The target is an acetyltransferase from Beggiatoa, an N-acetylglutamate synthase, and the sequence used here may be just one domain of it. The site centres on a helix carrying V103, A104, F105, S107 and K108, and on the loop from T100 to A102 that leads into it. Nearby are a hydrophobic patch around L64, V66 and A76, another around L113 and V138, and loops bearing H23, F68, R71 and P134.

The target sequence is: MAFISVAEPDDLSRIQRLLIDCHLPFEDLTPAHLQRFWVVKQGLTCIASIGLEEWGDIGLLRSLAVRFPHRNNDLASELVDMAELYAKDQKLKALYLLTTTAVAFFSKRHYQLITRENFPEVLKQTAEFHSLCPATAVCMWKPL

The binder is an antibody Fv, and it starts as: VH: QVQLQQWGAGLLKPSETLSLTCGVYGESFRLYIWSWVRQPPGKRLEWIGEILGSIIKDYHPSLKSRVTISLDMSKNQFSLNLTSVTAADTAVYFCARPPDPFDDDKAPWGQGTLVTVSS VL: DIQMTQSPSFVSASVGDRVTITCRASQGIYGPPAWYQQKPGKAPKLVIYATYSLESGVPSRFSGSGSGTEFTLTISSLQPEDFATYYCQHQGGRWSFGQGTKLEIK

The predicted pose of the binder on its target:
């Protein structure tokens, strides 16, 4: 069973390597972001991650990644569960995300489609929405 | 197991409308990206477009003025219409569901439909 | 849009050979690439998704790798059923396919 932990500042380069290898945006990450990152490590390697950006009473999930050969529904699901539990504990009202490839995964976890027009204005300022994800990325959300 | 089956007319005259339907069998119809792809004889696969629920449709820019992809949730079907066809639209047409990196659902393709536009 | 360029366009190889097919994207991509096998008269069959994940039922002799703009499909020991045309695909938005690599028996 994999152990999920909160990322430490020293994990930045390891998380960036994971995101690069998973073909995900990584250029905007700072040590401050890592306070809301959860990771799974195997030795000195980060094999899975998820991040959360808190914006008032809502959150943006980001950087969900799982390294081969560790891909299965269990790690990604456990990471989303961790982020959701944290968000509920922090009294966030909803989680939002952008994805190009994981629509079915998030839909099974009860995330719903939302148009880019209806995406919360405060989240449109994020690097994920503004520049890092393709304009064709699908927007999804879930009330908490 | 999930299967995609396609149907529609395979022989068209120039200026007619290509109309193909893809039925989804062996699973409940759920929120997935559903795609159409074509392959002209001897050439590479060419993405036509996709549909996701009632909200999102996206089409290849070279085709967007002529293409419509539609979804019928009650019949577990999605469809392709391509208007004003020419000989350049002759191809094998496929429907497909893309894979998801965090979900082990199958990523099936339809059996293919050869569409020939006569001169 | 992203353009995918495969090399080589054609490989002549024997059963048991190791074969590597390369795909180059016209710019850096976000979203994982895939690889498909297609035999004449058949629909493409997914082999590798998310850069290096094997589709269910695909033999372990197939592997994928790559980062940035370069991606590879490797078959470590060719079998008779592996002779086909192979396509790389970018999936991170609008799909783009490589022009294909035809793998024929020597």
């Amino acid at each position: 069973m994999a152990f999920i932990s909160v990322a430490e500042p020293d994990d930045l380069s390891r998380i960036q390597r994971l995101l690069i290898d998973c073909h995900l945006p990584f250029e905007d990450l700072t040590p401050a972001h890592l306070q809301r990152f959860w990771v799974v490590k195997q030795g000195l390697t980060c094999i899975a991650s998820i991040g959360l950006e808190e914006w008032g009473d809502i959150g943006l999930l980001r950087s969900l990644a799982v390294r081969f050969p560790h891909r299965n529904n269990d790690l990604a699901s456990e990471l989303v569960d961790m982020a959701e539990l944290y968000a509920k504990d922090q009294k966030l009202k909803a989680l939002y995300l952008l994805t190009t490839t994981a629509v079915a995964f998030f839909s099974k976890r009860h995330y719903q489609l939302i148009t880019r027009e209806n995406f919360p204005e405060v989240l449109k300022q994020t690097a994920e929405f503004h520049s890092l994800c393709p304009a064709t990325a699908v927007c999804m959300w879930k009330p908490l | 197991q999930v299967q995609l089956q396609q149907w529609g007319a395979g022989l068209l005259k120039p200026s007619e409308t290509l109309s193909l339907t893809c039925g989804v069998y062996g699973e409940s119809f759920r929120l997935y990206i559903w795609s159409w792809v074509r392959q002209p004889p001897g050439k590479r696969l060419e993405w036509i477009g996709e549909i996701l629920g009632s909200i999102i449709k996206d089409y290849h820019p070279s085709l967007k003025s002529r293409v419509t992809i539609s979804l019928d949730m009650s019949k577990n079907q999605f469809s392709l219409n391509l208007t004003s066809v020419t000989a350049a639209d002759t191809a094998v047409y496929f429907c497909a569901r893309p894979p998801d990196p965090f979900d082990d659902d199958k990523a099936p393709w339809g059996q293919g439909t050869l569409v020939t536009v006569s001169s | 849009d992203i353009q995918m360029t495969q090399s080589p366009s054609f490989v002549s190889a024997s059963v048991g050979d190791r074969v590597t097919i390369t795909c180059r994207a016209s710019q850096g991509i976000y979203g994982p690439p895939a690889w498909y096998q297609q035999k004449p008269g058949k629909a493409p069959k997914l082999v590798i998704y998310a850069t290096y994940s094997l589709e269910s039922g695909v033999p372990s002799r197939f592997s994928g790798s790559g980062s940035g703009t370069e991606f590879t499909l490797t078959i470590s020991s060719l079998q008779p059923e592996d002779f086909a045309t192979y396509y790389c695909q970018h999936q991170g938005g609008r799909w783009s396919f490589g022009q294909g690599t035809k793998l024929e028996i020597k």

Binder residues carry H: for the heavy chain or L: for the light chain, while target residues have no prefix. Numbering runs sequentially along each chain and follows no antibody scheme. Every structure and binding effect described here is computed, and nothing has been measured.

At the outset, CDR-H3 lies against the central helix and the patch around L64, CDR-H1 and CDR-H2 reach toward L113, and the light chain meets H23 and F68. Each step makes one or two replacements in the running best, which is at first this starting design.

Is the binder improved by D to I at position H:100 together with G to S at position L:31? It appears not, as predicted binding worsens. In CDR-H3, H:D100 hydrogen bonds to the backbone of A104 and F105. Aspartate suits the start of a helix, where backbone NH groups lack partners, whereas isoleucine can only lean against these residues. In CDR-L1, the serine gives up the backbone hydrogen bond that L:G31 makes with H23. Either loss could explain the decline.

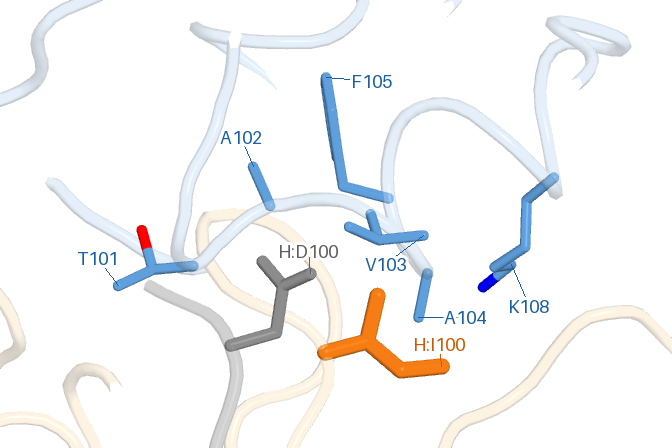
D to I at position H:100 beside A102, A104 and F105, with the old side chain gray, the new one orange and the target's residues blue. These views use one predicted model apiece and draw its polar contacts as dashes; some don't hold up in repeat predictions, and the text doesn't count them.

What verdict describes the predicted effect of I to L at position H:33? Decline. This CDR-H1 residue only grazes T100 and V103 in either form. Elsewhere, H:L31 loses V103 and L:P33 loses H23, although H:D100 gains contact with A104. Moving the branch point of the side chain may unsettle its neighbours, but its own contacts do not explain the result.

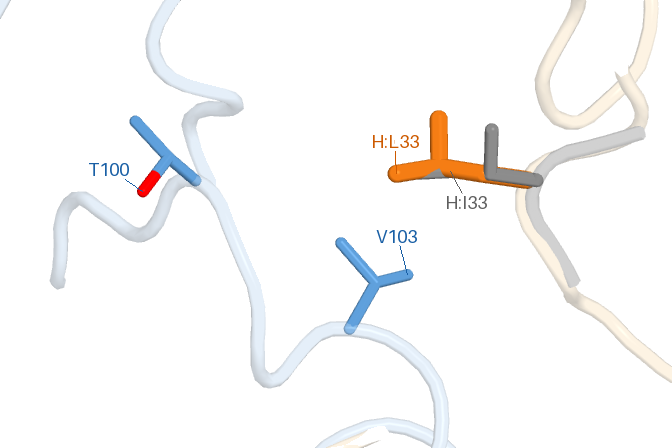
I to L at position H:33, with T100 and V103.

Could you say whether the binder attaches better after F to N at position H:102 and S to G at position L:53? No, it is predicted to attach far less well, and the complex cannot be modelled reliably. Before the change, H:F102 in CDR-H3 nestles among L64, A65, V66, A76, A102 and F105, while L:S53 in CDR-L2 merely brushes F68 and R71. A small polar amide is a poor match for that hydrophobic pocket, which makes the asparagine the likelier culprit, though the glycine may contribute.

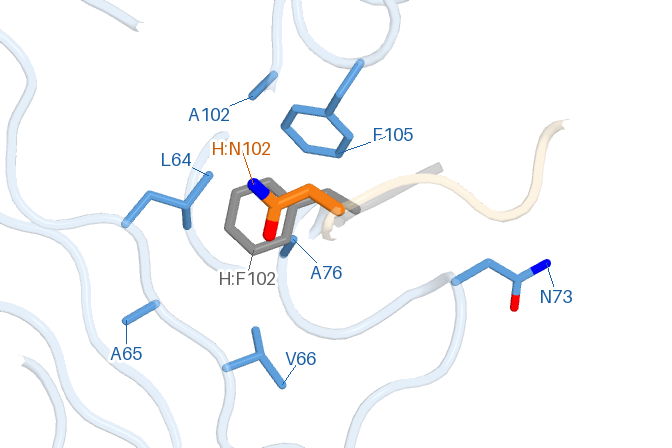
F to N at position H:102, with L64, A65, V66, A76, A102 and F105.

Where does the variant with L to F at position H:31 and D to V at position H:105 land relative to the running best? Far below it in predicted binding. H:L31 in CDR-H1 touches V103, S107 and L113, but the bulkier ring keeps only S107. In CDR-H3, valine cannot make the salt bridge that H:D105 forms with K108. Even relieving the like-charge encounter between H:R30 and K108 does not rescue the design. Lost packing and lost charge pairing may both matter.

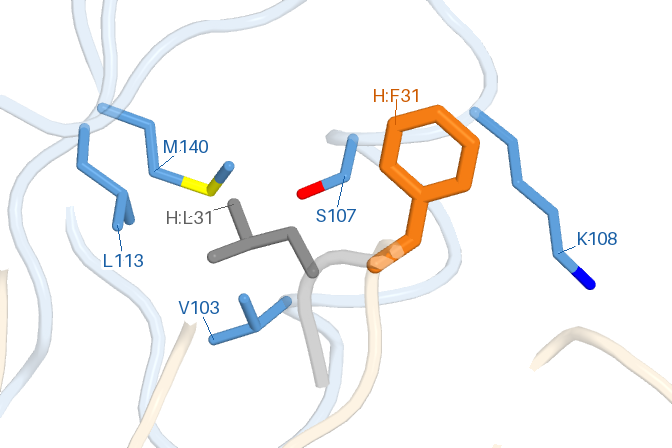
L to F at position H:31, with V103, S107, K108 and L113.

Does P to I at position H:101 improve the binder? The prediction says it does. Proline at this CDR-H3 position rests against T101 but has no backbone NH to donate. Isoleucine has one, and now forms a backbone-to-backbone hydrogen bond with T101 while its side chain adds contact with A102. Next door, H:D100 gains a hydrogen bond to the backbone of V103, and L:A50 gains a backbone hydrogen bond to R71. These gains seem to outweigh some losses at V103 and H23, including the hydrogen bond from L:T51. The replacement is carried forward in the new running best.

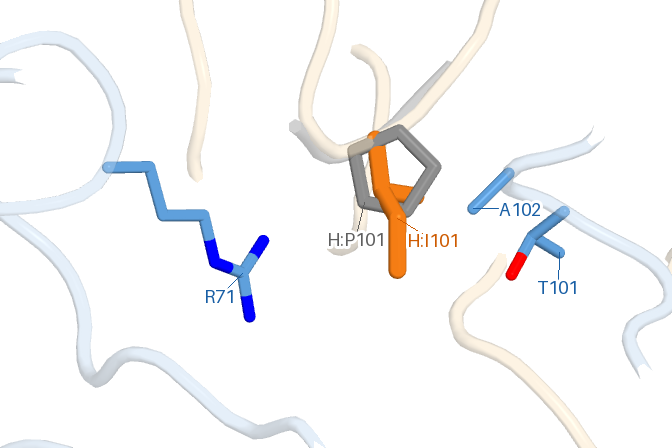
P to I at position H:101, with R71, T101 and A102.

What is the computed consequence of F to I at position H:102? Decline. Isoleucine still reaches L64, A102 and F105, but falls short of V66 and A76. New light chain contacts with H23 do not make up for this. Being hydrophobic is apparently not enough here, and the pocket seems to need the reach of the ring.

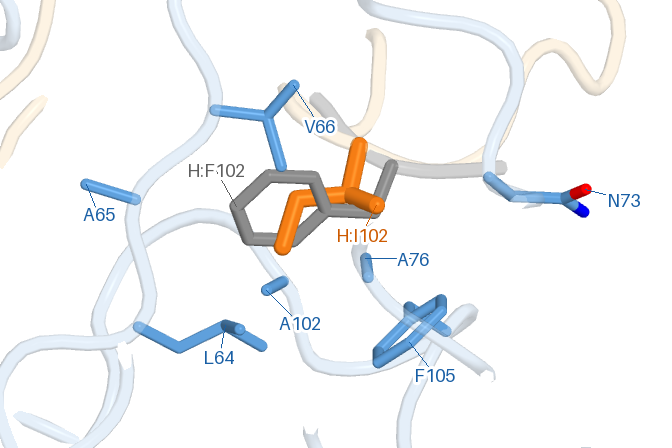
F to I at position H:102, with L64, V66, A76, A102 and F105.

Would you say the binder attaches better after I to V at position L:29? No, it is expected to attach about as before. The smaller CDR-L1 residue actually settles against H23, which the isoleucine hardly meets. L:T51 regains its hydrogen bond to H23 and L:R94 meets T136, but L:A50 loses its bond to R71. These shifts may simply cancel, and the running best keeps its isoleucine.

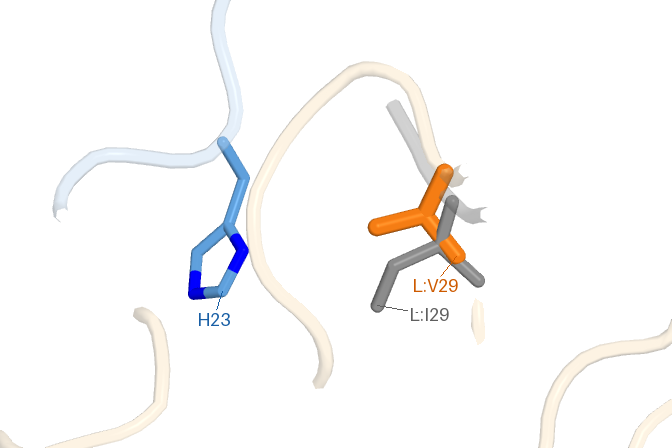
I to V at position L:29, with H23.

Where does P to T at position H:99 leave the design relative to the running best? Below it, by prediction. The proline has only a glancing contact with T101, and threonine has no lasting contact at all. Farther off, H:L31 loses L113 and L:Y30 loses C133. This proline may matter for holding CDR-H3 in shape, so what helps at H:101 need not help at another proline in the same loop.

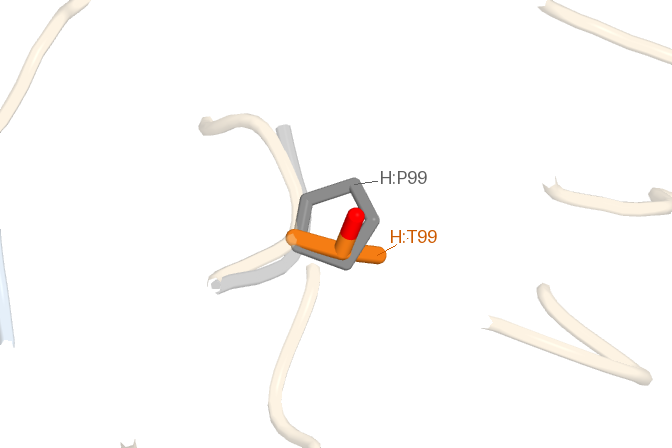
P to T at position H:99, with no target residue close enough to be drawn.

Is the binder improved by G to M at position L:93? It appears not, since computed binding weakens. This CDR-L3 glycine skims T100 and T136, and the long methionine finds no firm contact either. H:I56 gains V138, but L:Y30 loses C133 and L:G31 loses its backbone hydrogen bond with H23. The added side chain may disturb neighbouring CDR-L1 without offering anything in return.

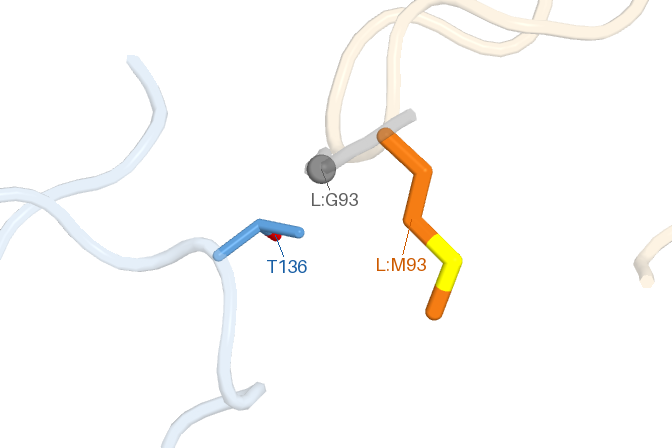
G to M at position L:93, with T136.

Which verdict sums up the predicted effect of L to V at position H:52 together with G to P at position L:93? Improvement. In CDR-H2, the shorter valine keeps L113 and V138 and lets go of V103, which H:L31 and H:I33 now take up. H:D58 also comes into contact with T136. At L:93, proline lies against P134, a contact that neither glycine nor methionine makes, and its compact ring may also steady the loop. We cannot credit either replacement alone, and both are carried forward in the new running best.

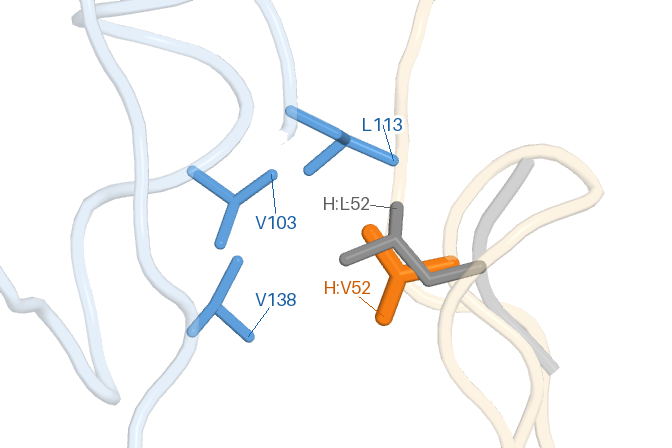
L to V at position H:52, with V103, L113 and V138.

Can you tell whether the binder attaches better after G to N at position H:53? It is predicted to attach less well. The asparagine does press against L113, which this CDR-H2 glycine scarcely reaches. However, H:I55 shifts from L113 to T115, H:V52 loses V138 and H:I101 loses R71. L:Y30 gains contact with L24 and a hydrogen bond to E27, to no net benefit. A polar side chain here plausibly displaces better hydrophobic partners.

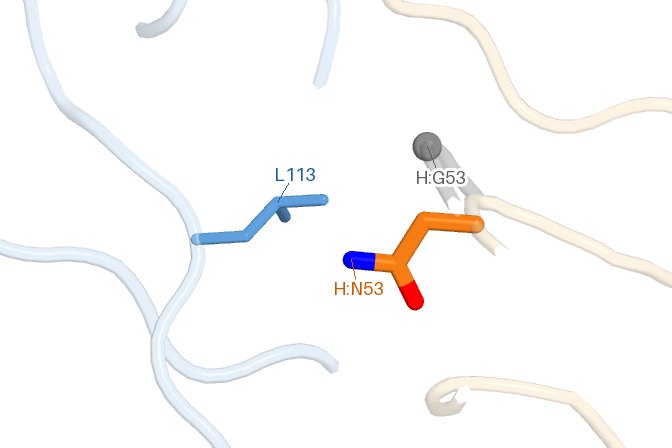
G to N at position H:53, with L113.

How does the variant with F to I at position H:102 and Y to D at position L:52 stand against the running best? Far below it in the prediction. Isoleucine again misses V66 and A76. In CDR-L2, aspartate trades the tyrosine's contact with F68 for a salt bridge with R71, while L:S53 takes up F68 and H:I101 loses R71. A salt bridge sounds attractive, but charged groups are costly to strip of water, and this one does not offset the removal of both aromatic rings.

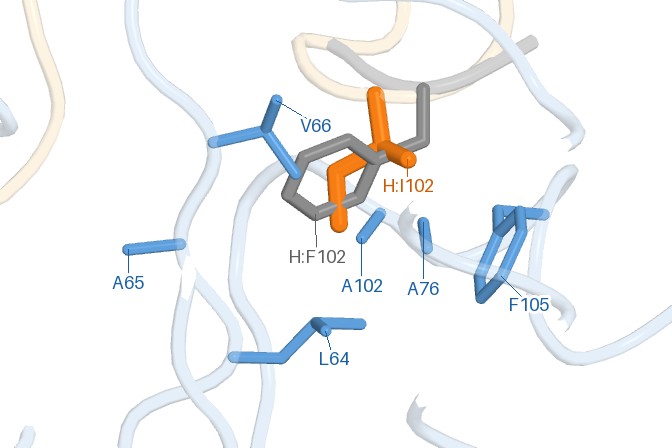
F to I at position H:102, with L64, V66, A76, A102 and F105.

Do L to I at position H:31 and T to A at position L:51 improve the binder? It appears not, for predicted binding hardly changes. Isoleucine loses V103 but keeps S107 and also L113, which phenylalanine had lost here. In CDR-L2, L:T51 by now only brushes H23, so alanine sacrifices little, and L:P32 picks up contact with that histidine. The pair seems tolerated, but is not carried forward.

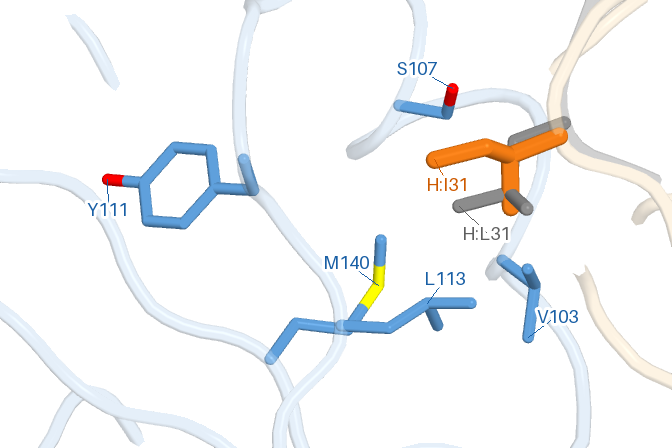
L to I at position H:31, with V103, S107 and L113.

What is the prediction for F to I at position H:102, made alone on the present running best? Decline. This time isoleucine touches L64, A76 and F105 but misses V66 and A102, and the binder also loses contacts with V138 and R71. Wherever isoleucine settles in this pocket, V66 stays out of reach. The drop is milder than with Y to D at position L:52 added, which suggests that the aspartate carries a cost of its own.

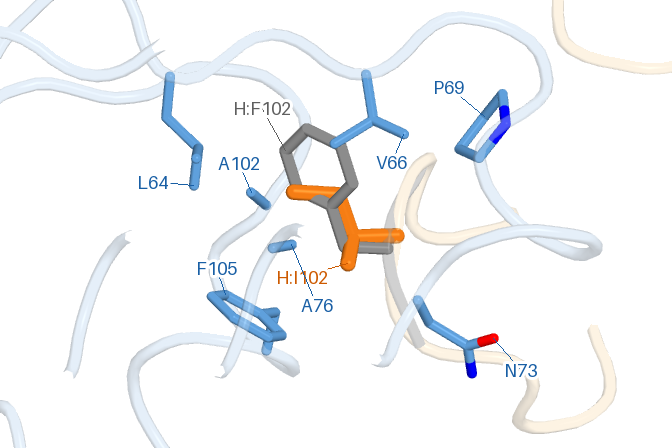
F to I at position H:102, with L64, V66, A76, A102 and F105.

Could you say whether the binder attaches better after D to Q at position H:103 and Y to F at position L:30? No, the modelled attachment is weaker. H:D103 in CDR-H3 lies against A104, F105 and K108 and forms a salt bridge with the lysine. Neutral glutamine keeps F105 but offers K108 only a hydrogen bond. In CDR-L1, phenylalanine retains P134 and adds P25 and T100. The lost charge pair is the more likely cause, although the two replacements are not tested apart.

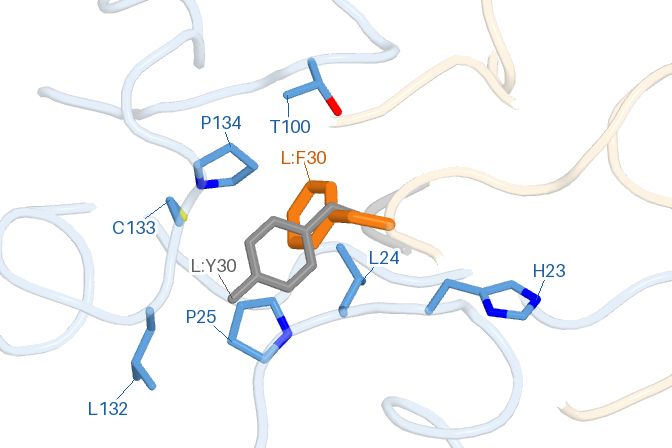
Y to F at position L:30, with P25, T100 and P134.

The best design overall therefore carries P to I at position H:101, L to V at position H:52 and G to P at position L:93. Its interface is modelled with confidence, and it is predicted to bind far better than the starting design.

Its sequence is: VH: QVQLQQWGAGLLKPSETLSLTCGVYGESFRLYIWSWVRQPPGKRLEWIGEIVGSIIKDYHPSLKSRVTISLDMSKNQFSLNLTSVTAADTAVYFCARPPDIFDDDKAPWGQGTLVTVSS VL: DIQMTQSPSFVSASVGDRVTITCRASQGIYGPPAWYQQKPGKAPKLVIYATYSLESGVPSRFSGSGSGTEFTLTISSLQPEDFATYYCQHQGPRWSFGQGTKLEIK

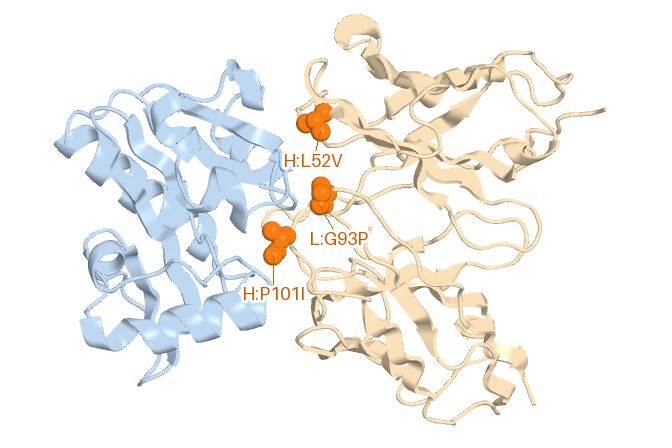
The whole final complex, with the target pale blue, the binder pale orange and the side chains that differ from the start as orange spheres.

So what does this target want from a binder? The predictions favor an interface built around CDR-H3. They call for phenylalanine at H:102 to span the pocket of L64, V66, A76 and F105, and for a residue such as isoleucine at H:101, which can both touch the loop at T101 and hydrogen bond to its backbone. They also favor aspartate at H:100 for the start of the helix, and aspartates at H:103 and H:105 for K108, though each is replaced only alongside another change.

Around that core, the predictions favor medium-sized aliphatic side chains at H:31 and H:33, with isoleucine preferred at the latter, and the pairing of valine at H:52, against L113 and V138, with proline at L:93, against P134. They support keeping proline at H:99, glycine at H:53 and, less certainly, glycine at L:31 and tyrosine at L:52. What they warn against is shrinking the ring at H:102, removing the negative charges facing K108, and adding side chains at H:53 or L:93 that displace their neighbours' contacts.